# Reading a nanobody's interface with a transcriptional repressor

The surface this nanobody covers spans the N-terminal helix of a transcriptional repressor from the FCB group of bacteria, along with an acidic patch farther down the chain. All structures and binding outcomes here come from computation, not measurement.

Target: MNKEVVRKVLVEKGLKVTPQRLVVINTLNEIQNHPTAEKIIEYIKKNHPNIAVGTIYRTLETFVENGIIKKVKTEKDVMRYDVVTDHHHHLYCNECDYIENYFDDELDQLLMDYFKSKKLPEFNIREINLQIVGSYNPHKQKQG

Starting nanobody: EVQLVESGGGLVQAGGSLRLSCVASGINIGSSSMAWYRQPPGNERDWVATILHGLNLYADSVKGRFTVSRDNAKNTLYLQMNSLEPEDTATYYCWDSRRKIWGQGTLVTVSS

A model of the two together, with the target as the first chain:
Amino acid sequence: MNKEVVRKVLVEKGLKVTPQRLVVINTLNEIQNHPTAEKIIEYIKKNHPNIAVGTIYRTLETFVENGIIKKVKTEKDVMRYDVVTDHHHHLYCNECDYIENYFDDELDQLLMDYFKSKKLPEFNIREINLQIVGSYNPHKQKQG
Amino acid sequence: EVQLVESGGGLVQAGGSLRLSCVASGINIGSSSMAWYRQPPGNERDWVATILHGLNLYADSVKGRFTVSRDNAKNTLYLQMNSLEPEDTATYYCWDSRRKIWGQGTLVTVSS
């Protein structure tokens, strides 16, 4: 994501553009492998040692609250972060804890067509996000 | 096969208008963040506009003059360019950020 676009996203979400917020969002765009907060902090501290750990945590929570990034829930007790805001699904290996973004326009169309015919009572679908649980063979390297 | 094909470029006098189209095939653009970039002669590609879920974003140099939109039924991204200036002369490219693909570009020349 281009630096000017990043600034515009913050402004449109009603957030002040600060150097610390730019560092965090740019780091998320660089990593792009569903990092934990710990990994994000490690990456940032290499090049920006003056940014306090507490500031990084607060920034991540602010970005989640404003829909700039998403939390990815797994079976583990450590949250992952996803900077990809385009609609997608996740492949999740419950053996190695690996998360992969899965984009499938044909699947999305099938899901939308299916629910048009079901006519869920008193419910408006806004989006359908699948977590597809399985395992890789062979297993992938740990993320985060 | 995934393709983005731009059209609508041409020669226009300063103050004029053009509408660029980017027709997508093999993808559904309604699910993607899409953008317009431009490359002035002898320069790097510059960001122009982005259509993002619920947001239309513009470079400062084009804000108020250019409008990005899409028509999901036609699977087409548009760039409406008004009040064109000679500095807008460039090859304009459509970009799908999800798939990291470019179109081939359409040349816009604005004469004084």

Residues are numbered sequentially, without an antibody numbering scheme. Mutations are always in the binder, and each design is compared with the baseline, the best design up to that point.

## Design 1

Does p.Leu55Tyr/p.Arg98Met make the binder bind the target better?

Prediction: No, it binds far worse. In the baseline, CDR2's Leu55 rests against target Glu12, while CDR3's Arg98 lies on target Phe103 and forms a salt bridge with Asp105. The variant has no reliable pose. Methionine cannot keep that bridge, but either mutation could be responsible.

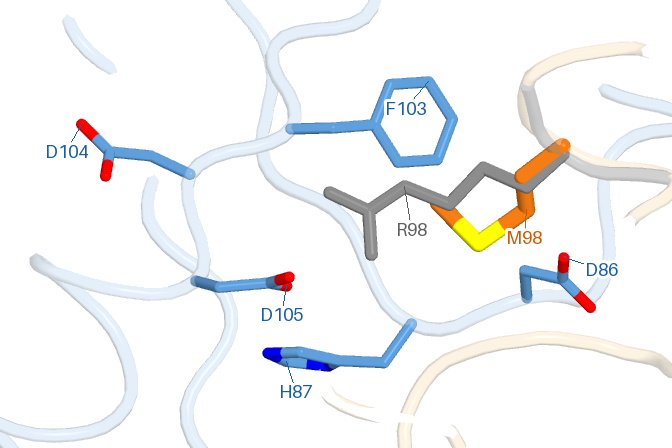
The p.Arg98Met variant is overlaid on the baseline pose near target Asp86, Phe103 and Asp105, with the old side chain gray, the new one orange and target residues blue. The close-ups each come from a single predicted structure, whose polar contacts are dashed; only those that persist from model to model count as bonds in the text.

## Design 2

What is the binding consequence of p.Ser31Arg/p.Ser97Gln?

Prediction: None. In CDR1, Ser31 only grazes target Asp86, His87 and Asp105, and arginine merely brushes Asp86, His87, Arg126 and Glu127. CDR3's position 97 trades a faint touch on target Asp86 for one on Met1. Neither gains a firm contact, and the baseline stands.

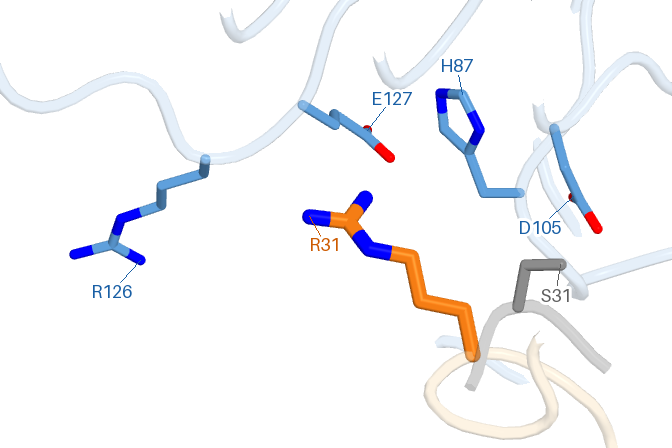
The p.Ser31Arg site is shown with target His87, Asp105, Arg126 and Glu127.

## Design 3

What happens to binding when the binder carries p.Leu57Tyr?

Prediction: Binding probably deteriorates. CDR2's Leu57 sits against Lys8 and Glu12 of the target's N-terminal helix, and with tyrosine no dependable pose emerges. Leucine plausibly fits their side-chain stems better than a large, rigid ring does.

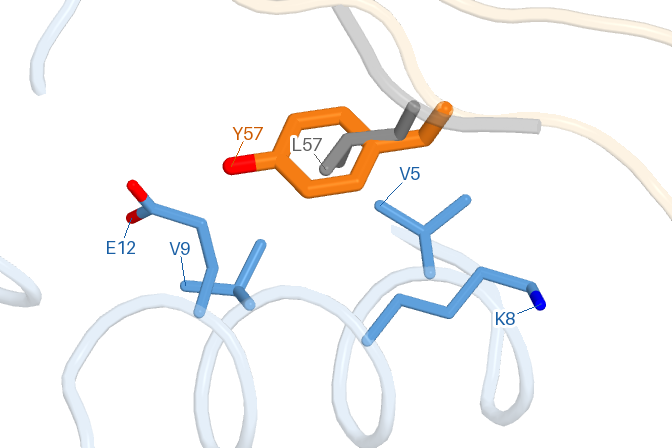
The p.Leu57Tyr site is shown beside target Val5, Lys8, Val9 and Glu12.

## Design 4

Would swapping the baseline for p.Ser33Asn/p.Leu57Phe improve our hit?

Prediction: No, it is a large setback. CDR1's Ser33 hydrogen-bonds to target Asp86, and Leu57 covers target Lys8 and Glu12. The variant cannot be placed with confidence. A ring at 57 is again suspect, though asparagine could also disturb the bonding to Asp86.

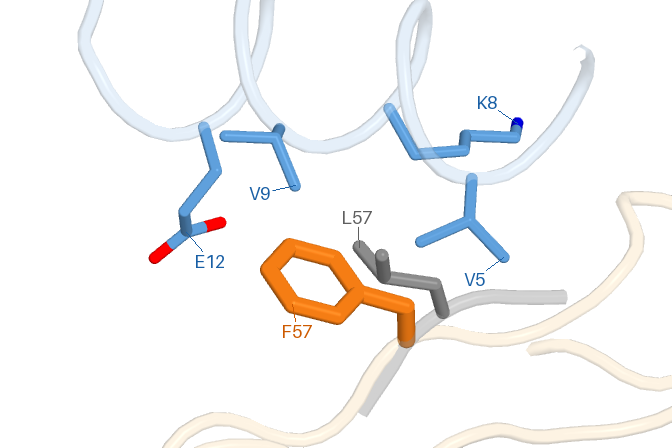
The p.Leu57Phe site is shown beside target Val5, Lys8, Val9 and Glu12.

## Design 5

What is the expected affinity change for p.Ser31Phe/p.Ser33Thr?

Prediction: An increase. Where Ser31 hardly reached the target, Phe31 packs against Asp105, Asp108 and Met112. Thr33 retains a hydroxyl and serine's hydrogen bonds to target Asp86, which binder Arg98 now also leans on. Burying the ring is a likely benefit, although neither mutation is tested alone. This becomes the baseline.

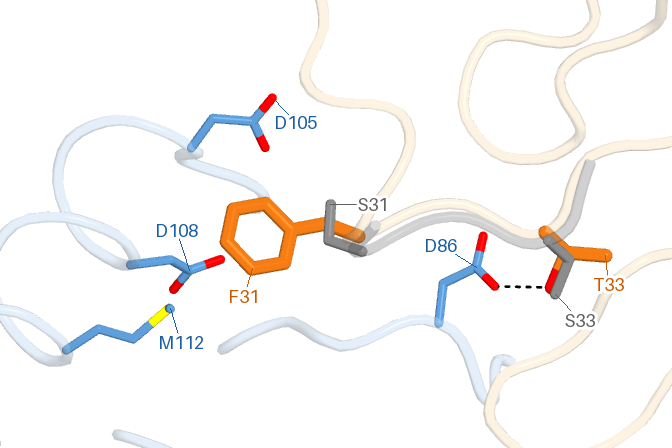
The p.Ser31Phe/p.Ser33Thr sites are shown with target Asp86, Asp105, Asp108 and Met112.

## Design 6

Does p.Leu57Tyr/p.Arg98Phe bind the target more or less avidly than the baseline?

Prediction: Much less avidly. The mutations replace Leu57, on target Lys8 and Glu12, and Arg98, which contacts target Asp86 and Phe103 and pairs with Asp105. No trustworthy pose remains. Tyr57 is already unfavorable alone, and losing the positive charge may add to the damage.

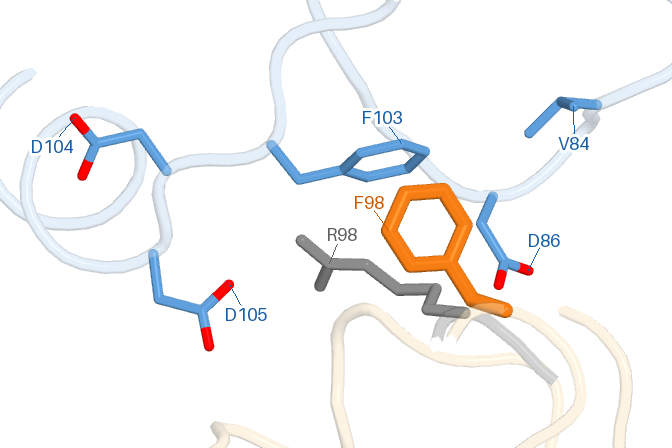
The p.Arg98Phe variant is overlaid on the baseline pose near target Asp86, Phe103 and Asp105.

## Design 7

Does p.Asn28Arg/p.Leu57Gln/p.Arg98His make the binder bind better?

Prediction: No, it binds far worse. CDR1's Asn28 packs against target Asp105 with a backbone hydrogen bond. Glutamine makes the helix contact at 57 polar, and histidine, shorter and mostly neutral, is a poor substitute in Arg98's salt bridge. With no settled pose, their effects cannot be separated.

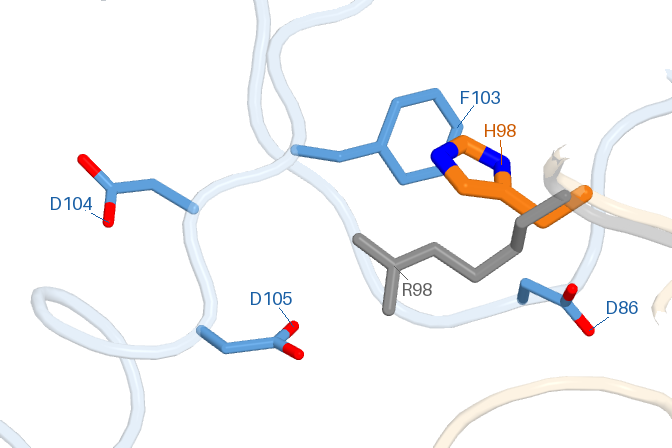
The p.Arg98His variant is overlaid on the baseline pose near target Asp86, Phe103 and Asp105.

## Design 8

What is the binding consequence of p.Gly30Arg/p.His53Arg?

Prediction: Improvement. Neither old residue holds a steady contact in the baseline. CDR1's Arg30 now rests on target Met112. CDR2's Arg53 lies against target Thr85 and hydrogen-bonds to the backbone of Val84 and Thr85. Binder Phe31 gains a backbone-to-backbone bond with target His87, and binder Thr33 bonds to Thr85.

These additions apparently outweigh the like charges brought together: binder Arg53 near target Lys70, and binder Asp96 near target Asp86. Both mutations carry forward.

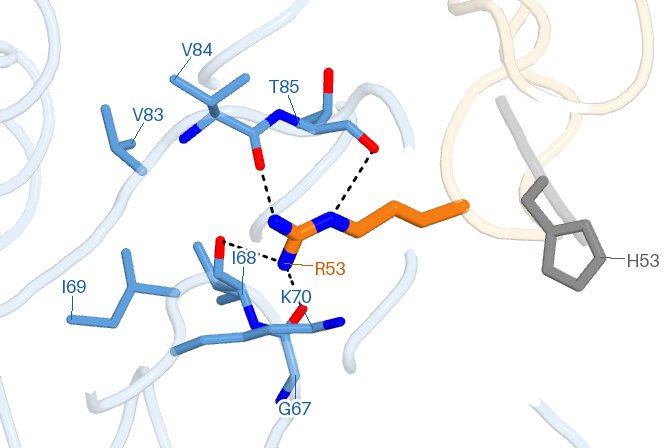
The p.His53Arg site is shown with target Lys70, Val83, Val84 and Thr85.

## Design 9

What happens to binding when the binder carries p.Phe31Leu/p.Leu55Arg?

Prediction: Binding probably deteriorates sharply. Phe31 covers target His87, Asp108 and Met112, and Leu55 touches target Lys13. The variant's placement is uncertain. Leucine offers less surface than the ring, and arginine may be repelled by Lys13, but neither explanation is isolated.

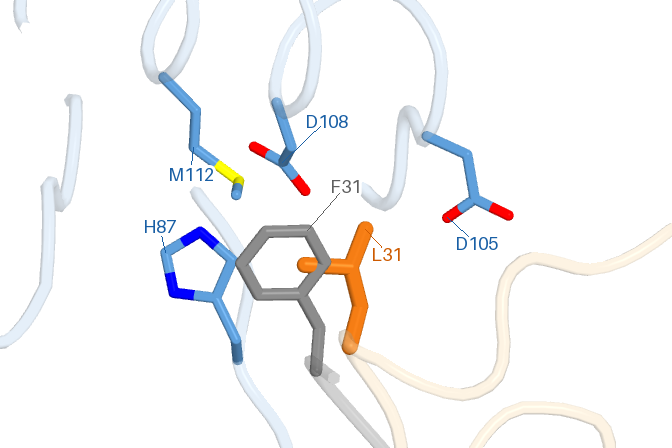
The p.Phe31Leu site is shown with target His87, Asp105, Asp108 and Met112.

## Design 10

Would swapping the baseline for p.Ser32Lys/p.Leu52Ile/p.Gly54Asp improve our hit?

Prediction: Yes, it is an improvement. CDR1's Ser32 only skims target Asp86, whereas Lys32 packs on it and forms a salt bridge with Asp105. In CDR2, Ile52 keeps leucine's contact with target Thr85 and adds Met1 and Val9. Asp54 pairs with target Lys13, where glycine had no lasting contact.

Binder Thr33 loses a hydrogen bond to Asp86, but matched charges and extra packing seem to compensate. All three mutations join the baseline.

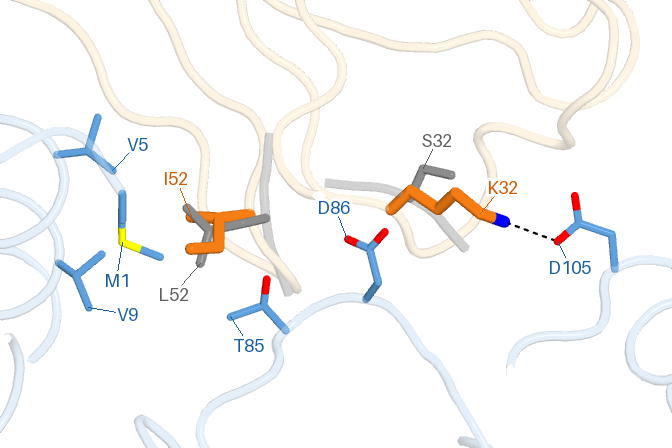
The p.Leu52Ile and p.Ser32Lys sites are shown with target Met1, Val9, Thr85, Asp86 and Asp105.

## Design 11

What is the expected affinity change for p.Phe31Ala/p.Leu55Asn?

Prediction: A large decrease. Phe31 lies on target His87 and Met112, and Leu55 now spans target Val9, Glu12 and Lys13. The variant yields no credible pose. Both mutations remove hydrophobic surface, which may weaken both sides of the interface at once.

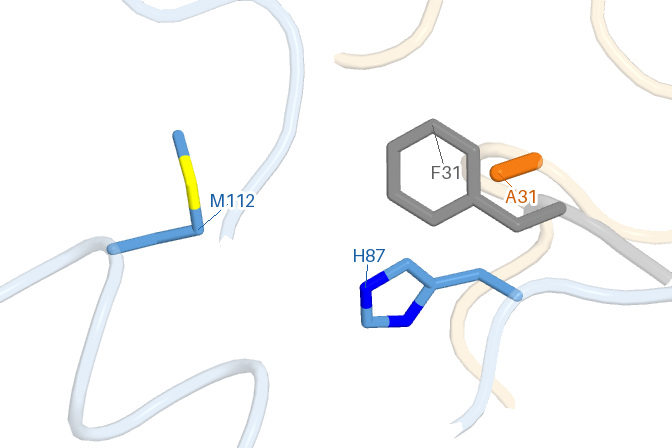
The p.Phe31Ala site is shown with target His87 and Met112.

## Design 12

Does p.Ser97Glu bind the target more or less avidly than the baseline?

Prediction: More avidly. Ser97 has no stable partner, while Glu97 packs against target Met1 and hydrogen-bonds to its backbone. Reach and a strong hydrogen-bond acceptor probably both matter, since the similarly long glutamine only brushed Met1 in Design 2, albeit in another background. Glu97 is kept.

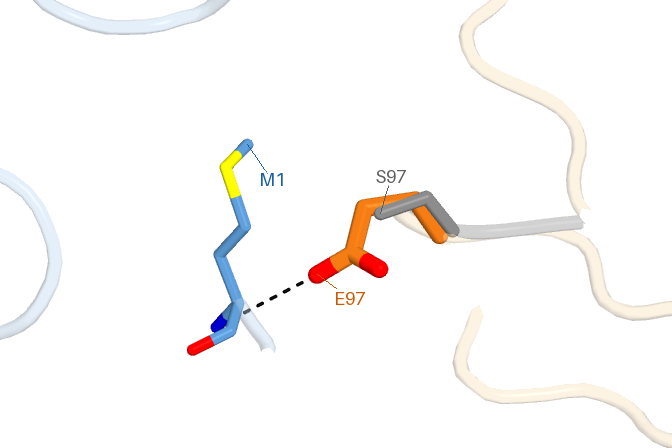
The p.Ser97Glu site is shown with target Met1.

## Design 13

Does p.Arg98Tyr make the binder bind better?

Prediction: No, it binds worse. By now Arg98 forms its salt bridge with target Asp86 and still touches Phe103. Tyrosine packs on target Val84 and Asp86 but gives up both the bridge and Phe103.

Elsewhere, binder Ile52 leaves target Met1 and Val9, and binder Arg53 shifts its bond from Val84 to Thr85. Binder Thr33 regains a bond to Asp86 and Trp47 reaches target Asn2, yet these gains do not appear to make up for the lost charge and packing.

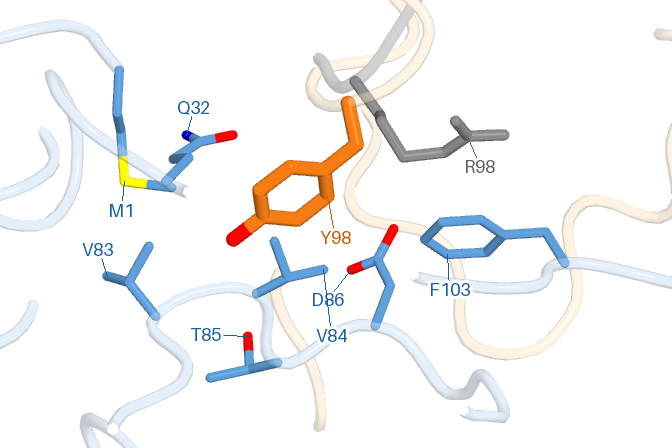
The p.Arg98Tyr site is shown with target Val84, Thr85, Asp86 and Phe103.

## Design 14

What is the binding consequence of p.Leu57Pro/p.Glu97Thr?

Prediction: Decline, and a steep one. Of Leu57's target partners, Lys8, Val9 and Glu12, proline retains only Lys8. Threonine loses Glu97's hold on target Met1. Both side chains seem too short, and a new bond from binder Arg53 to the backbone of target Gly67 does not rescue the design.

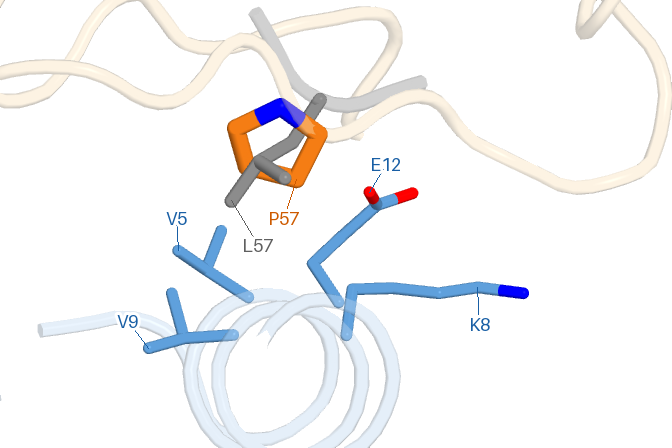
The p.Leu57Pro site is shown beside target Val5, Lys8, Val9 and Glu12.

## Design 15

What happens to binding when the binder carries p.Ile52Ser/p.Arg53Tyr/p.Ala59Phe?

Prediction: Binding probably deteriorates badly. Ser52 gives up isoleucine's packing on target Met1, Val9 and Thr85, and Tyr53 loses arginine's contacts with Val84 and Thr85. Binder Phe31 also detaches from target His87, and binder Lys32 stops packing on Asp86. CDR2's Phe59 presses on target Glu4, which alanine scarcely touched, but that seems small compensation.

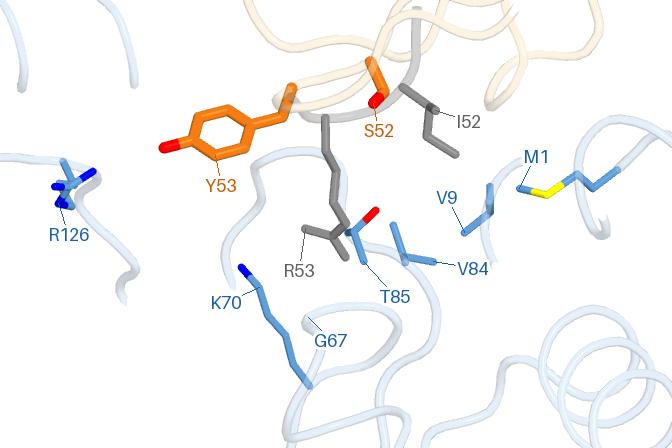
The p.Arg53Tyr and p.Ile52Ser sites are shown with target Met1, Val9, Lys70, Val84 and Thr85.

## What this target wants

Design 12 is the best overall, with a confidently modeled interface and far stronger predicted binding than the start. It carries p.Gly30Arg/p.Ser31Phe/p.Ser32Lys/p.Ser33Thr/p.Leu52Ile/p.His53Arg/p.Gly54Asp/p.Ser97Glu.

Final sequence: EVQLVESGGGLVQAGGSLRLSCVASGINIRFKTMAWYRQPPGNERDWVATIIRDLNLYADSVKGRFTVSRDNAKNTLYLQMNSLEPEDTATYYCWDERRKIWGQGTLVTVSS

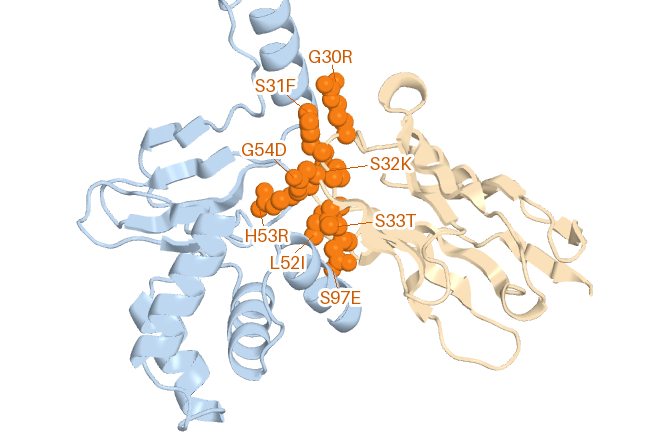
The whole final complex is shown with the target pale blue, the binder pale orange and side chains that differ from the start as orange spheres.

Against the target's N-terminal helix, the predictions favor aliphatic side chains at binder positions 52, 55 and 57, alongside framework Trp47. They also favor acidic residues at 54, facing target Lys13, and at 97, reaching the backbone of Met1.

Around target Asp86 and Asp105, they favor positive charge at binder positions 32 and 98. Along the loop from target Val84 to His87, binder Arg53 and a hydroxyl at 33 supply hydrogen bonds, while an aromatic ring at 31 covers His87 and, with Arg30, Met112.

The clearest things to avoid are tyrosine at 57 or 98, each predicted to weaken binding on its own. Other replacements at those positions, and those that shrink Phe31 or remove Leu55, also fare poorly, though only in combinations that leave individual blame uncertain.